# Side-chain swaps in a nanobody against a Planobispora anti-sigma factor antagonist

An aspartate on a target helix, met by both CDR1 and CDR3 of the starting nanobody, lay at the centre of the site studied here. The target was an anti-sigma factor antagonist from Planobispora, possibly a single domain of the protein. All structures and outcomes below were predicted by computation, and none was measured experimentally.

Target sequence: MNLRFNVRARTDRVVVDVAGEIDTETALDLQDFLLTVVEQRGPRLVVKLSQVTFMDFTGIAALLHVRTATRFRGGDLAIIAPSRPIQLLLRAACVDQVFTLLSSDRGAIPAG

Starting nanobody: EVQLVESGGGLVQAGGSLRLSCVASGITVSSMMGAWYRQPPGNERDWVATILGENTLYADSVKGRFTVSRDNAKNTLYLQMNSLEPEDTATYYCWDRNRNIWGQGTLVTVSS

Structure prediction before any mutation:
């Protein structure tokens, strides 16, 4: 259990800071925690990855699953501050244009 | 088989405290994304709190008054409820989100 979360409510969105390594052992924890946030705080979710030190394809699968849940509820999942290696992973998985990528947590989040 | 058993409910005066327990069998609480829900009489179940590893998240109505924790040696999830109000009257359930397994519930009645 190496993931840490910090949940910050904003007027029109919820921001979740994630810290640690996202891999086969933690990806379901990430998915389930973010689903709880979507269910209980609302579907306009920003995930800040600046303190994520490693992510593999299971992390991408988790984020895509949560994105599906946000969009079903009329929101979206936006990603901010992925490290360079994670940016490259998103491109390699062909999902860099699937996720809404923001420069800050105050940017526009599309309504799903 | 996995089972969750709640206990510790009862009658308490407003302003009082109560600690609920959720004993798990067939699974360790350390591997569980655990949650507490409550169902007020005649109403739907409402989310109260979630625990995953060291991460906790609380409904706004209970934040600062309730604390979720676990004791791995006793394989038990706890909900410490302080400063109880009549509006906290409900049947309280624990839930293993990962496996979608519920306990039987324990009734808390807060009298004015």
């Amino acid at each position: 259990m190496n993931l840490r979360f910090n949940v910050r409510a904003r007027t029109d969105r919820v921001v979740v800071d994630v810290a640690g390594e996202i891999d086969t052992e933690t990806a379901l924890d990430l998915q389930d925690f973010l689903l709880t946030v979507v269910e209980q705080r609302g579907p306009r979710l920003v995930v800040k990855l600046s303190q994520v030190t490693f992510m593999d394809f299971t992390g991408i699968a988790a984020l895509l699953h949560v994105r599906t849940a946000t969009r079903f509820r009329g929101g979206d999942l936006a990603i901010i501050a992925p490290s360079r290696p994670i940016q490259l992973l998103l491109r390699a998985a062909c999902v860099d244009q699937v996720f809404t990528l923001l420069s800050s947590d105050r940017g526009a989040i599309p309504a799903g | 088989e996995v089972q969750l058993v709640e206990s510790g409910g009862g009658l308490v005066q407003a302003g009082g405290s109560l600690r609920l327990s959720c004993v798990a069998s067939g699974i360790t609480v350390s591997s569980m994304m655990g949650a507490w829900y409550r169902q007020p009489p005649g109403n739907e179940r409402d989310w109260v709190a979630t625990i995953l590893g060291e991460n906790t998240l609380y409904a706004d109505s209970v934040k600062g008054r309730f604390t979720v924790s676990r004791d791995n040696a006793k394989n038990t999830l706890y909900l410490q409820m302080n400063s109880l109000e009549p509006e906290d009257t409900a049947t309280y359930y624990c839930w293993d989100r990962n496996r979608n397994i519920w306990g039987q519930g324990t009734l808390v009645t807060v009298s004015s």

Numbering runs sequentially along each chain rather than by an antibody scheme. The target's helical face carried the central Asp32 along with Asp29, Phe33, Thr36, Glu39, Gln40 and Arg41, and beside it ran the N-terminal loop and strand, Asn2 to Val7. A script chose the swaps, all in the nanobody, and applied them to the best design so far, called the parent.

1. Met33Trp in CDR1 was combined with Leu52Trp and Asn55Phe in CDR2. Met33 had rested against target Asp32 and Phe33, and Leu52 against target Asp29 and Phe33. Asn55 had hydrogen-bonded to the backbone of target Leu3 and Phe5 while lying against Arg4 and Phe5. With these swaps, the nanobody was predicted to be a far looser partner than the parent. It could not be placed reliably on the target. Crowding by the large rings and loss of the amide's hydrogen bonds were both plausible causes.

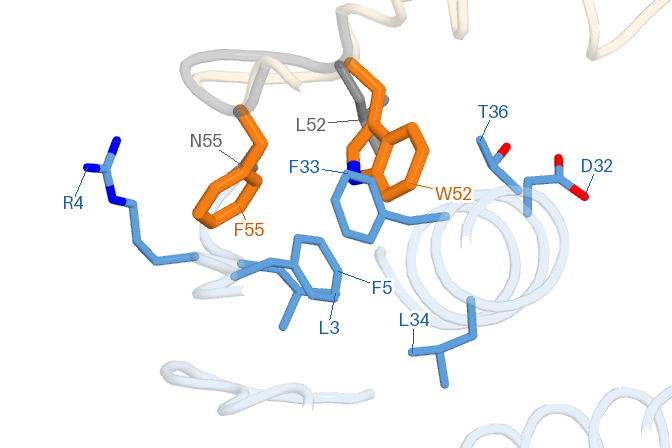
Asn55Phe and Leu52Trp, laid onto the parent's pose near target Leu3, Arg4, Phe5 and Phe33, with old side chains gray, new ones orange and target residues blue. These views use one predicted model apiece and draw its polar contacts as dashes; the text follows the consensus of the predictions, so the two can differ.

2. Ser31Val changed a CDR1 residue with no steady target contact, and Arg97Gln a CDR3 residue that had leaned on target Asp32 and formed a salt bridge with Glu39. Predicted binding was far worse than the parent's. No dependable pose emerged. Removing a positive charge from this acidic patch was the likelier cause, although the swaps were not separated.

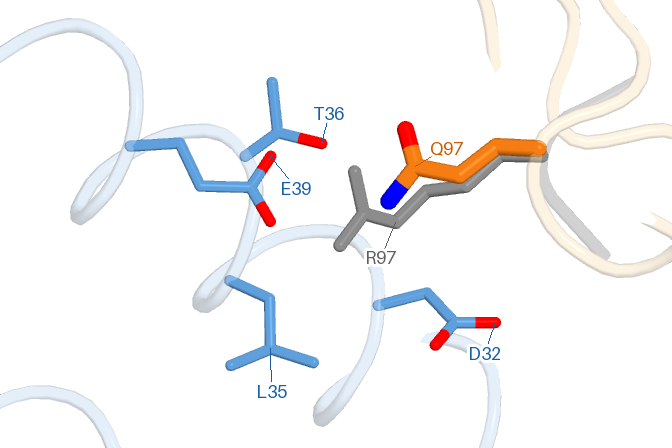
Arg97Gln, laid onto the parent's pose near target Asp32, Leu35, Thr36 and Glu39.

3. Leu52Phe was paired with Asn100Asp in CDR3. Leu52 had contacted target Asp29 and Phe33, whereas Asn100 had no lasting contact. Applied to the parent, the pair strongly disfavored binding in the model. The binding mode became uncertain. A rigid ring may have fitted poorly against the helix, or the added negative charge may have been unwelcome near an acidic face.

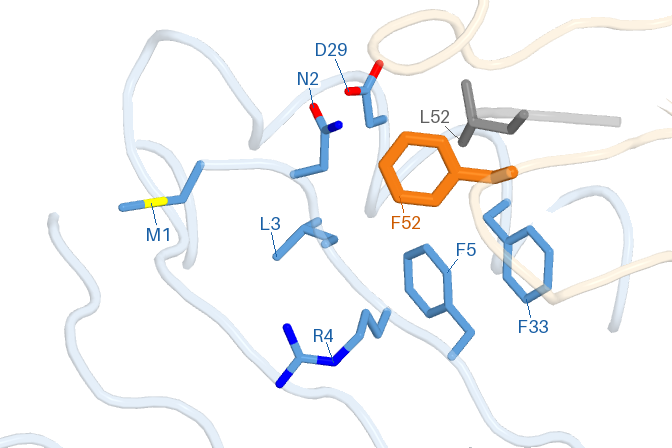
Leu52Phe, shown with target Met1 to Phe5, Asp29 and Phe33.

4. Leu52Pro and Leu57Phe replaced the CDR2 leucines, the first lying against target Asp29 and Phe33 and the second against Val7. The variant was predicted to bind much worse than the parent. Its position on the target was unresolved. Proline could have distorted the loop, and phenylalanine could have been too large beside Val7.

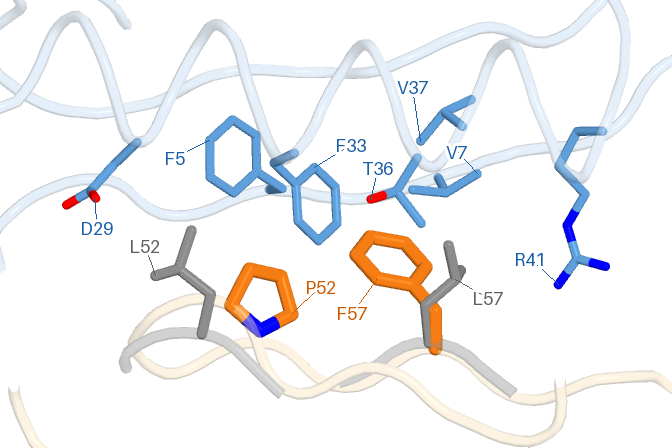
Leu57Phe and Leu52Pro, laid onto the parent's pose near target Phe5, Val7, Asp29 and Phe33.

5. Met33Val and Glu54Asp shortened two side chains. Met33 had touched target Asp32 and Phe33, and Glu54 in CDR2 had formed a salt bridge with target Arg4. Binding was expected to be stronger than the parent's, and both swaps were carried forward. Val33 met target Asp29 and Asp32, while Asp54 held no steady contact. Nanobody Leu52 gained target Phe5, and Arg97 gained Leu35 and a hydrogen bond to the Asp32 backbone. The nanobody may have settled more favorably, but neither swap could be credited alone.

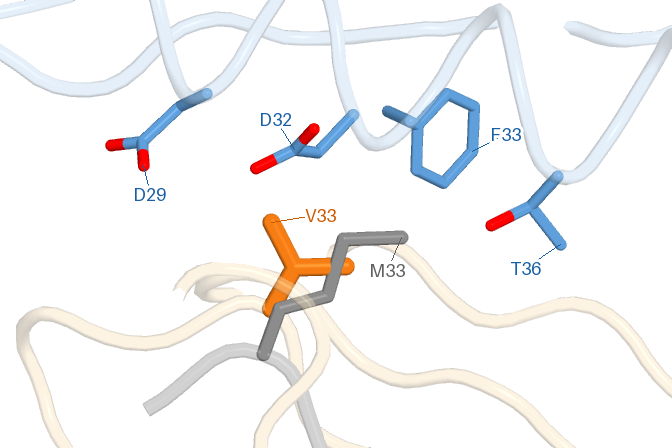
Met33Val, shown with target Asp29, Asp32, Phe33 and Thr36.

6. Gly53Arg added a side chain at a CDR2 position that had made no steady contact. The target was predicted to find this variant a tighter partner, and it became the parent. Arg53 lay against target Asn2 and Asp29 and formed a salt bridge with the latter. Nanobody Leu52 traded target Phe5 for Asp32, and framework Asp60 formed a salt bridge with target Arg41, while the contacts of Val33 with Asp29 and Trp47 with Thr36 lapsed. Pairing a positive charge with the helix's carboxylate probably explained the gain.

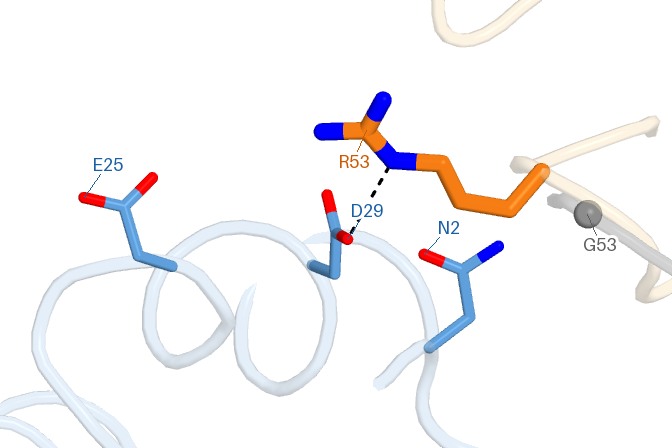
Gly53Arg, shown with target Asn2, Glu25 and Asp29.

7. Tyr58Gln in CDR2 accompanied Arg97His. The Tyr58 backbone had hydrogen-bonded to target Arg41, and Arg97 had paired with target Glu39. Modelled binding fell far below the parent's. The nanobody adopted a different pose, with Gln58 grazing target Leu28 and His97 meeting Leu64 and hydrogen-bonding to Thr68. Histidine, shorter and mostly neutral, was probably a poor substitute opposite Glu39, although Gln58 may also have contributed.

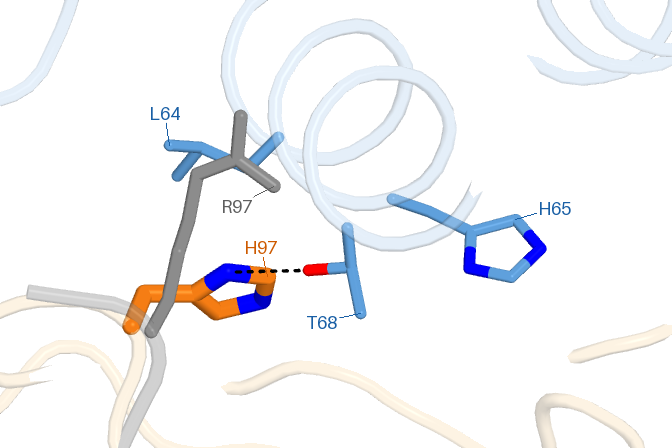
Arg97His, with the parent laid onto the new pose near target Leu64, His65 and Thr68.

8. Met32Ile and the reversion Val33Met in CDR1 were combined with Asn98Phe in CDR3. Met32 had no steady contact, Val33 had rested on target Asp32, and Asn98 had by now only brushed that aspartate. Together the swaps favored binding in the prediction, and all were kept in the new parent. Ile32 made no steady contact either, Met33 stayed on Asp32, and Phe98 spread across target Leu28, Asp29 and Asp32. Nanobody Arg97 gained contact with Asp32, while Thr50, Leu52 and Asn55 lost target Thr36, Asp32 and Phe33, respectively. Burial of helix surface under the ring was a plausible source of the gain, but was not isolated.

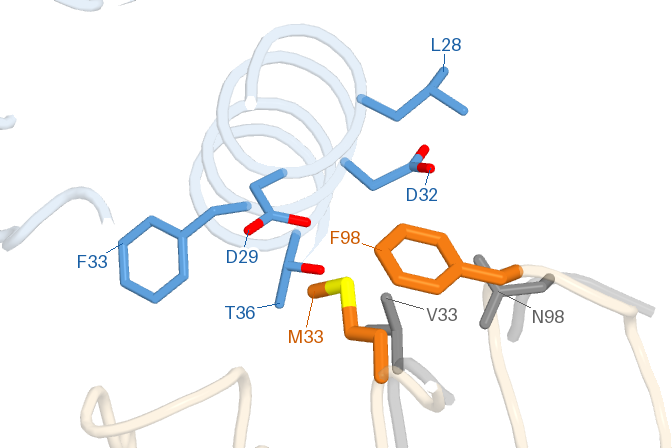
Asn98Phe and Val33Met, shown with target Leu28, Asp29, Asp32, Phe33 and Thr36.

9. Asn55Thr replaced the amide that had hydrogen-bonded to the backbone of target Leu3 and Phe5 and lain against Arg4 and Phe5. The model indicated much weaker binding than for the parent. Thr55 kept the Phe5 hydrogen bond and touched Phe5 and Phe33, but lost Leu3 and Arg4. Nanobody Arg97 gained a hydrogen bond to target Thr36, while Trp47 lost Arg41 and Arg53 lost Asn2. A hydroxyl apparently could not span the backbone groups as the amide had.

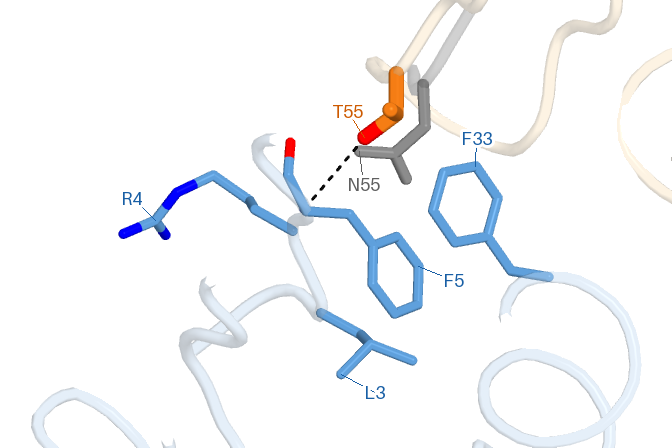
Asn55Thr, shown with target Leu3, Arg4, Phe5 and Phe33.

10. Asn55Phe and Arg97Gln were made together. Asn55 had bonded to the backbone of target Leu3 and Phe5, and Arg97 now formed salt bridges with both Asp32 and Glu39 of the target. Expected binding was far weaker than the parent's. The model settled on no clear arrangement, perhaps because polar anchors on both the strand and the helix were gone.

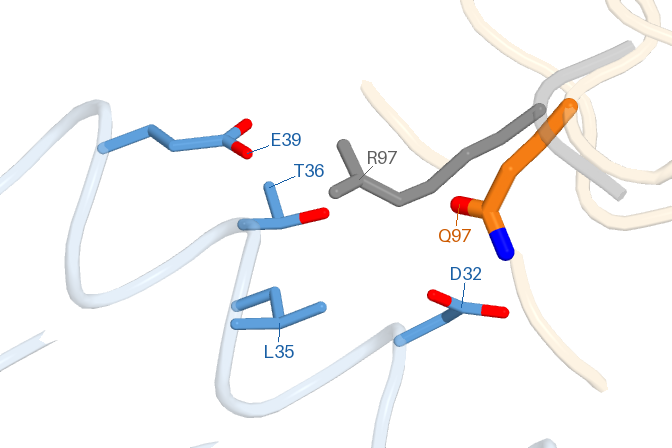
Arg97Gln, laid onto the parent's pose near target Asp32, Leu35, Thr36 and Glu39.

11. Arg53Ser was paired with Tyr58Phe. Arg53 had touched target Asn2 and formed a salt bridge with Asp29, and the Tyr58 backbone had bonded to target Arg41. This variant was predicted to be a much looser partner than the parent. Phe58 preserved the backbone bond, whereas Ser53 retained only Asn2. The lost salt bridge was the likelier cause, in keeping with variant 6.

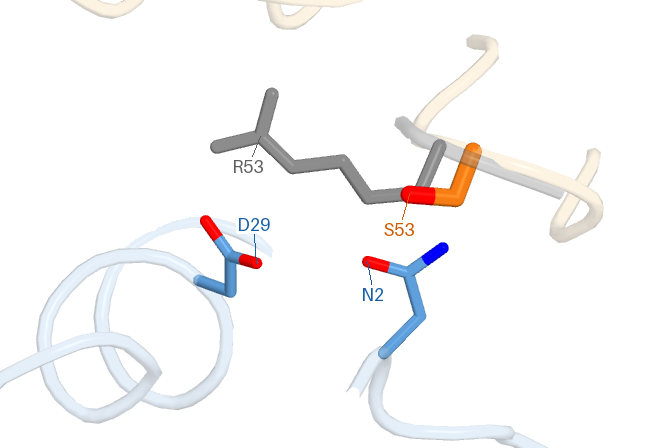
Arg53Ser, shown with target Asn2 and Asp29.

12. Leu52Asp and Tyr58Ile altered the residue lying on target Asp29 and Phe33 and the one whose backbone bonded to Arg41. Computed binding was far poorer than the parent's. No trustworthy complex was obtained. A carboxylate beside Asp29 and an aromatic ring would plausibly be both repelled and poorly solvated, though the effect of Ile58 was unknown.

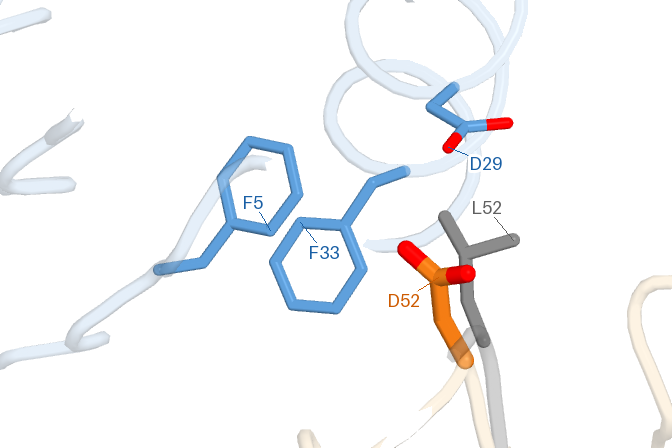
Leu52Asp, laid onto the parent's pose near target Phe5, Asp29 and Phe33.

13. Leu57Ser and Tyr58Asp changed adjacent residues, which had respectively covered target Val7 and made a backbone hydrogen bond to Arg41. The pair was predicted to disfavor binding heavily relative to the parent. The docking was unreliable. Serine probably left Val7 uncovered, and aspartate, which suits β-strands poorly, may have disturbed the nanobody backbone.

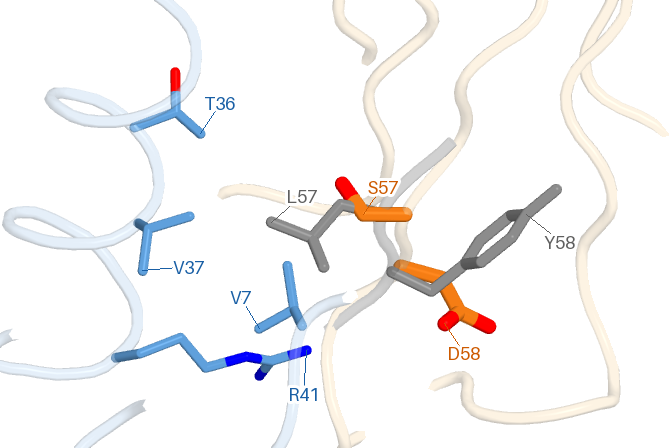
Leu57Ser and Tyr58Asp, laid onto the parent's pose near target Val7, Thr36, Val37 and Arg41.

14. Leu52Trp, Asp54Glu and Asn55Leu were combined. Leu52 had rested on target Asp29 and Phe33, Asp54 had only skimmed Asn2, and Asn55 had bonded to the Leu3 and Phe5 backbone. The variant probably bound much worse than the parent, according to the model. Its placement was uncertain. Since the starting design had accommodated Glu54, suspicion fell on the bulk at 52 and the missing amide at 55.

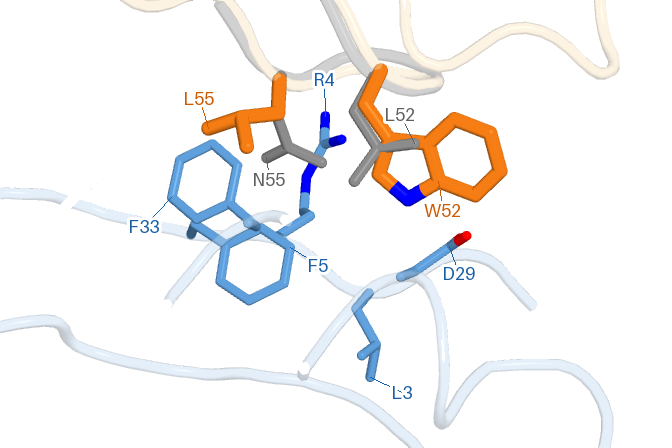
Leu52Trp and Asn55Leu, laid onto the parent's pose near target Leu3, Arg4, Phe5, Asp29 and Phe33.

15. Arg97Ala truncated the side chain that had bridged target Asp32 and Glu39. Binding was expected to be far weaker than the parent's. No convincing pose remained. This lone swap suggested that the arginine's charge and reach anchored CDR3, consistent with the variants carrying glutamine or histidine there.

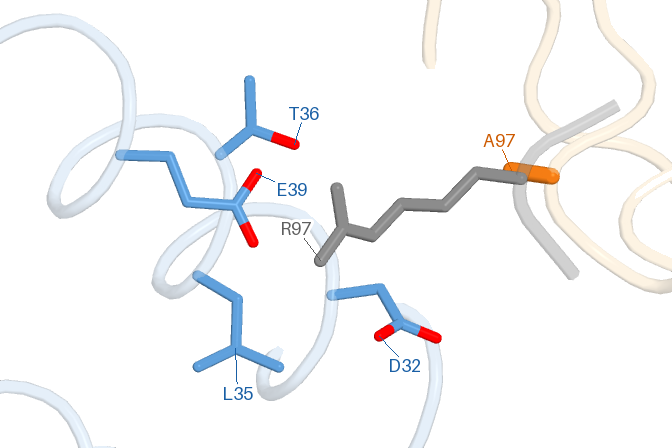
Arg97Ala, laid onto the parent's pose near target Asp32, Leu35, Thr36 and Glu39.

16. Asn55Leu exchanged the amide bonded to the backbone of target Leu3 and Phe5 for a nonpolar group of similar size. The target was predicted to find this a far looser partner than the parent. The complex could not be modelled with confidence. Together with Asn55Thr, the result implied that the position needed a particular hydrogen-bonding geometry, which bulk alone did not supply.

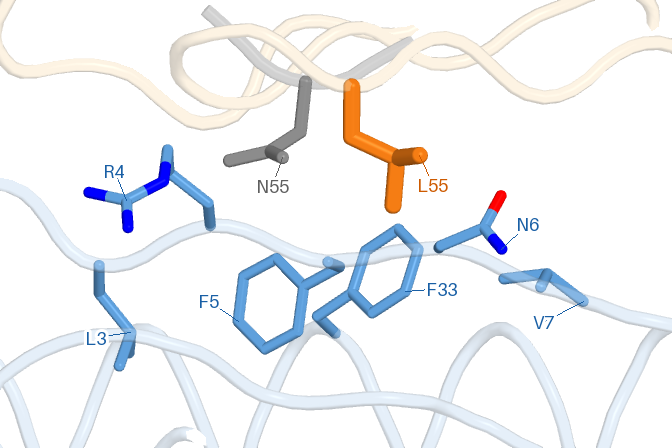
Asn55Leu, shown with target Leu3 to Val7 and Phe33.

17. Ala59Gly removed the methyl group of a CDR2 residue that had lightly touched target Arg41. Predicted binding was on par with the parent's, and the parent was retained. Gly59 had no steady contact, and nanobody Asp60 lost its salt bridge with Arg41. These peripheral contacts apparently contributed little.

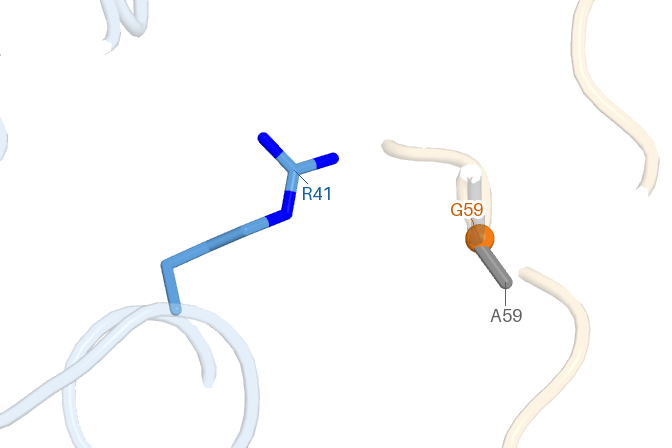
Ala59Gly, shown with target Arg41.

18. Met33Asn, Leu52His and Arg53Ser were made together. Met33 had leaned on target Asp32 and Leu52 on Asp29 and Phe33, while Arg53 had touched Asn2 and paired with Asp29. Applied to the parent, the set sharply disfavored modelled binding. The pose was ill defined. Polar replacements may have weakened packing on the helix, compounding the loss of the salt bridge.

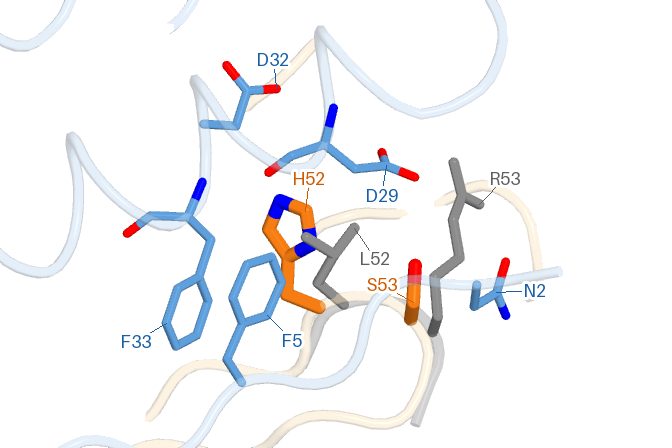
Leu52His and Arg53Ser, shown with target Asn2, Phe5, Asp29, Asp32 and Phe33.

19. Arg53Val, Asn55Gln and Tyr58Arg changed the residues bonded, respectively, to target Asp29, the Leu3 and Phe5 backbone, and Arg41. The variant was predicted to bind much worse than the parent. No reliable orientation was found. Valine could not pair with Asp29, glutamine may have held its amide too far out, and Arg58 brought a like charge near Arg41, but their shares could not be distinguished.

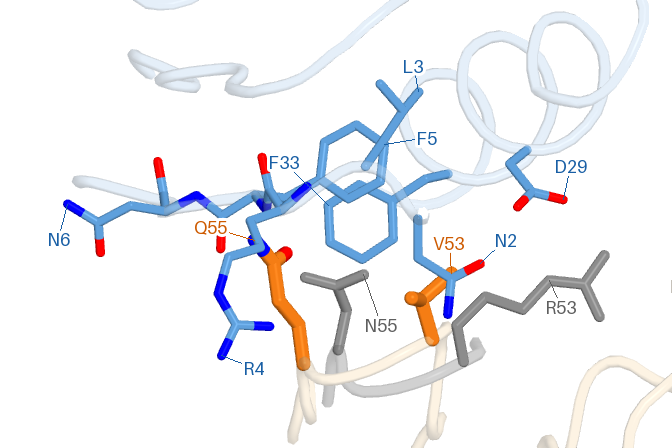
Asn55Gln and Arg53Val, laid onto the parent's pose near target Asn2 to Asn6, Asp29 and Phe33.

Variant 8 was the best design overall. It differed from the start by Met32Ile, Gly53Arg, Glu54Asp and Asn98Phe, was predicted to bind far better, and had a confidently modelled interface.

Final nanobody: EVQLVESGGGLVQAGGSLRLSCVASGITVSSIMGAWYRQPPGNERDWVATILRDNTLYADSVKGRFTVSRDNAKNTLYLQMNSLEPEDTATYYCWDRFRNIWGQGTLVTVSS

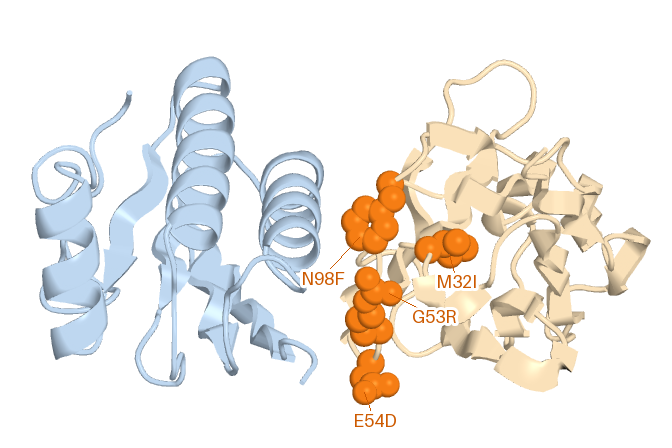
The final complex, with the target pale blue, the nanobody pale orange and side chains that differ from the start as orange spheres.

The predictions favored a binder that met the target's acidic helix with long, positive side chains: Arg53 opposite Asp29, and Arg97 opposite Asp32 and Glu39. At the target's N-terminal strand they favored Asn55, whose short amide bonded to the backbone of Leu3 and Phe5. Nonpolar packing completed the interface, with nanobody Leu52 on target Asp29 and Phe33, Leu57 on Val7, Met33 on Asp32, and Phe98 across Leu28, Asp29 and Asp32, although these preferences rested on combined swaps. Nanobody Trp47 and the Tyr58 backbone held the end of the helix at target Gln40 and Arg41.

The salt bridges from nanobody positions 54 and 60 appeared dispensable. The predictions argued against removing either arginine or replacing Asn55 and, less directly, against aromatic, acidic or proline residues at 52 and departures from Leu57 or Tyr58.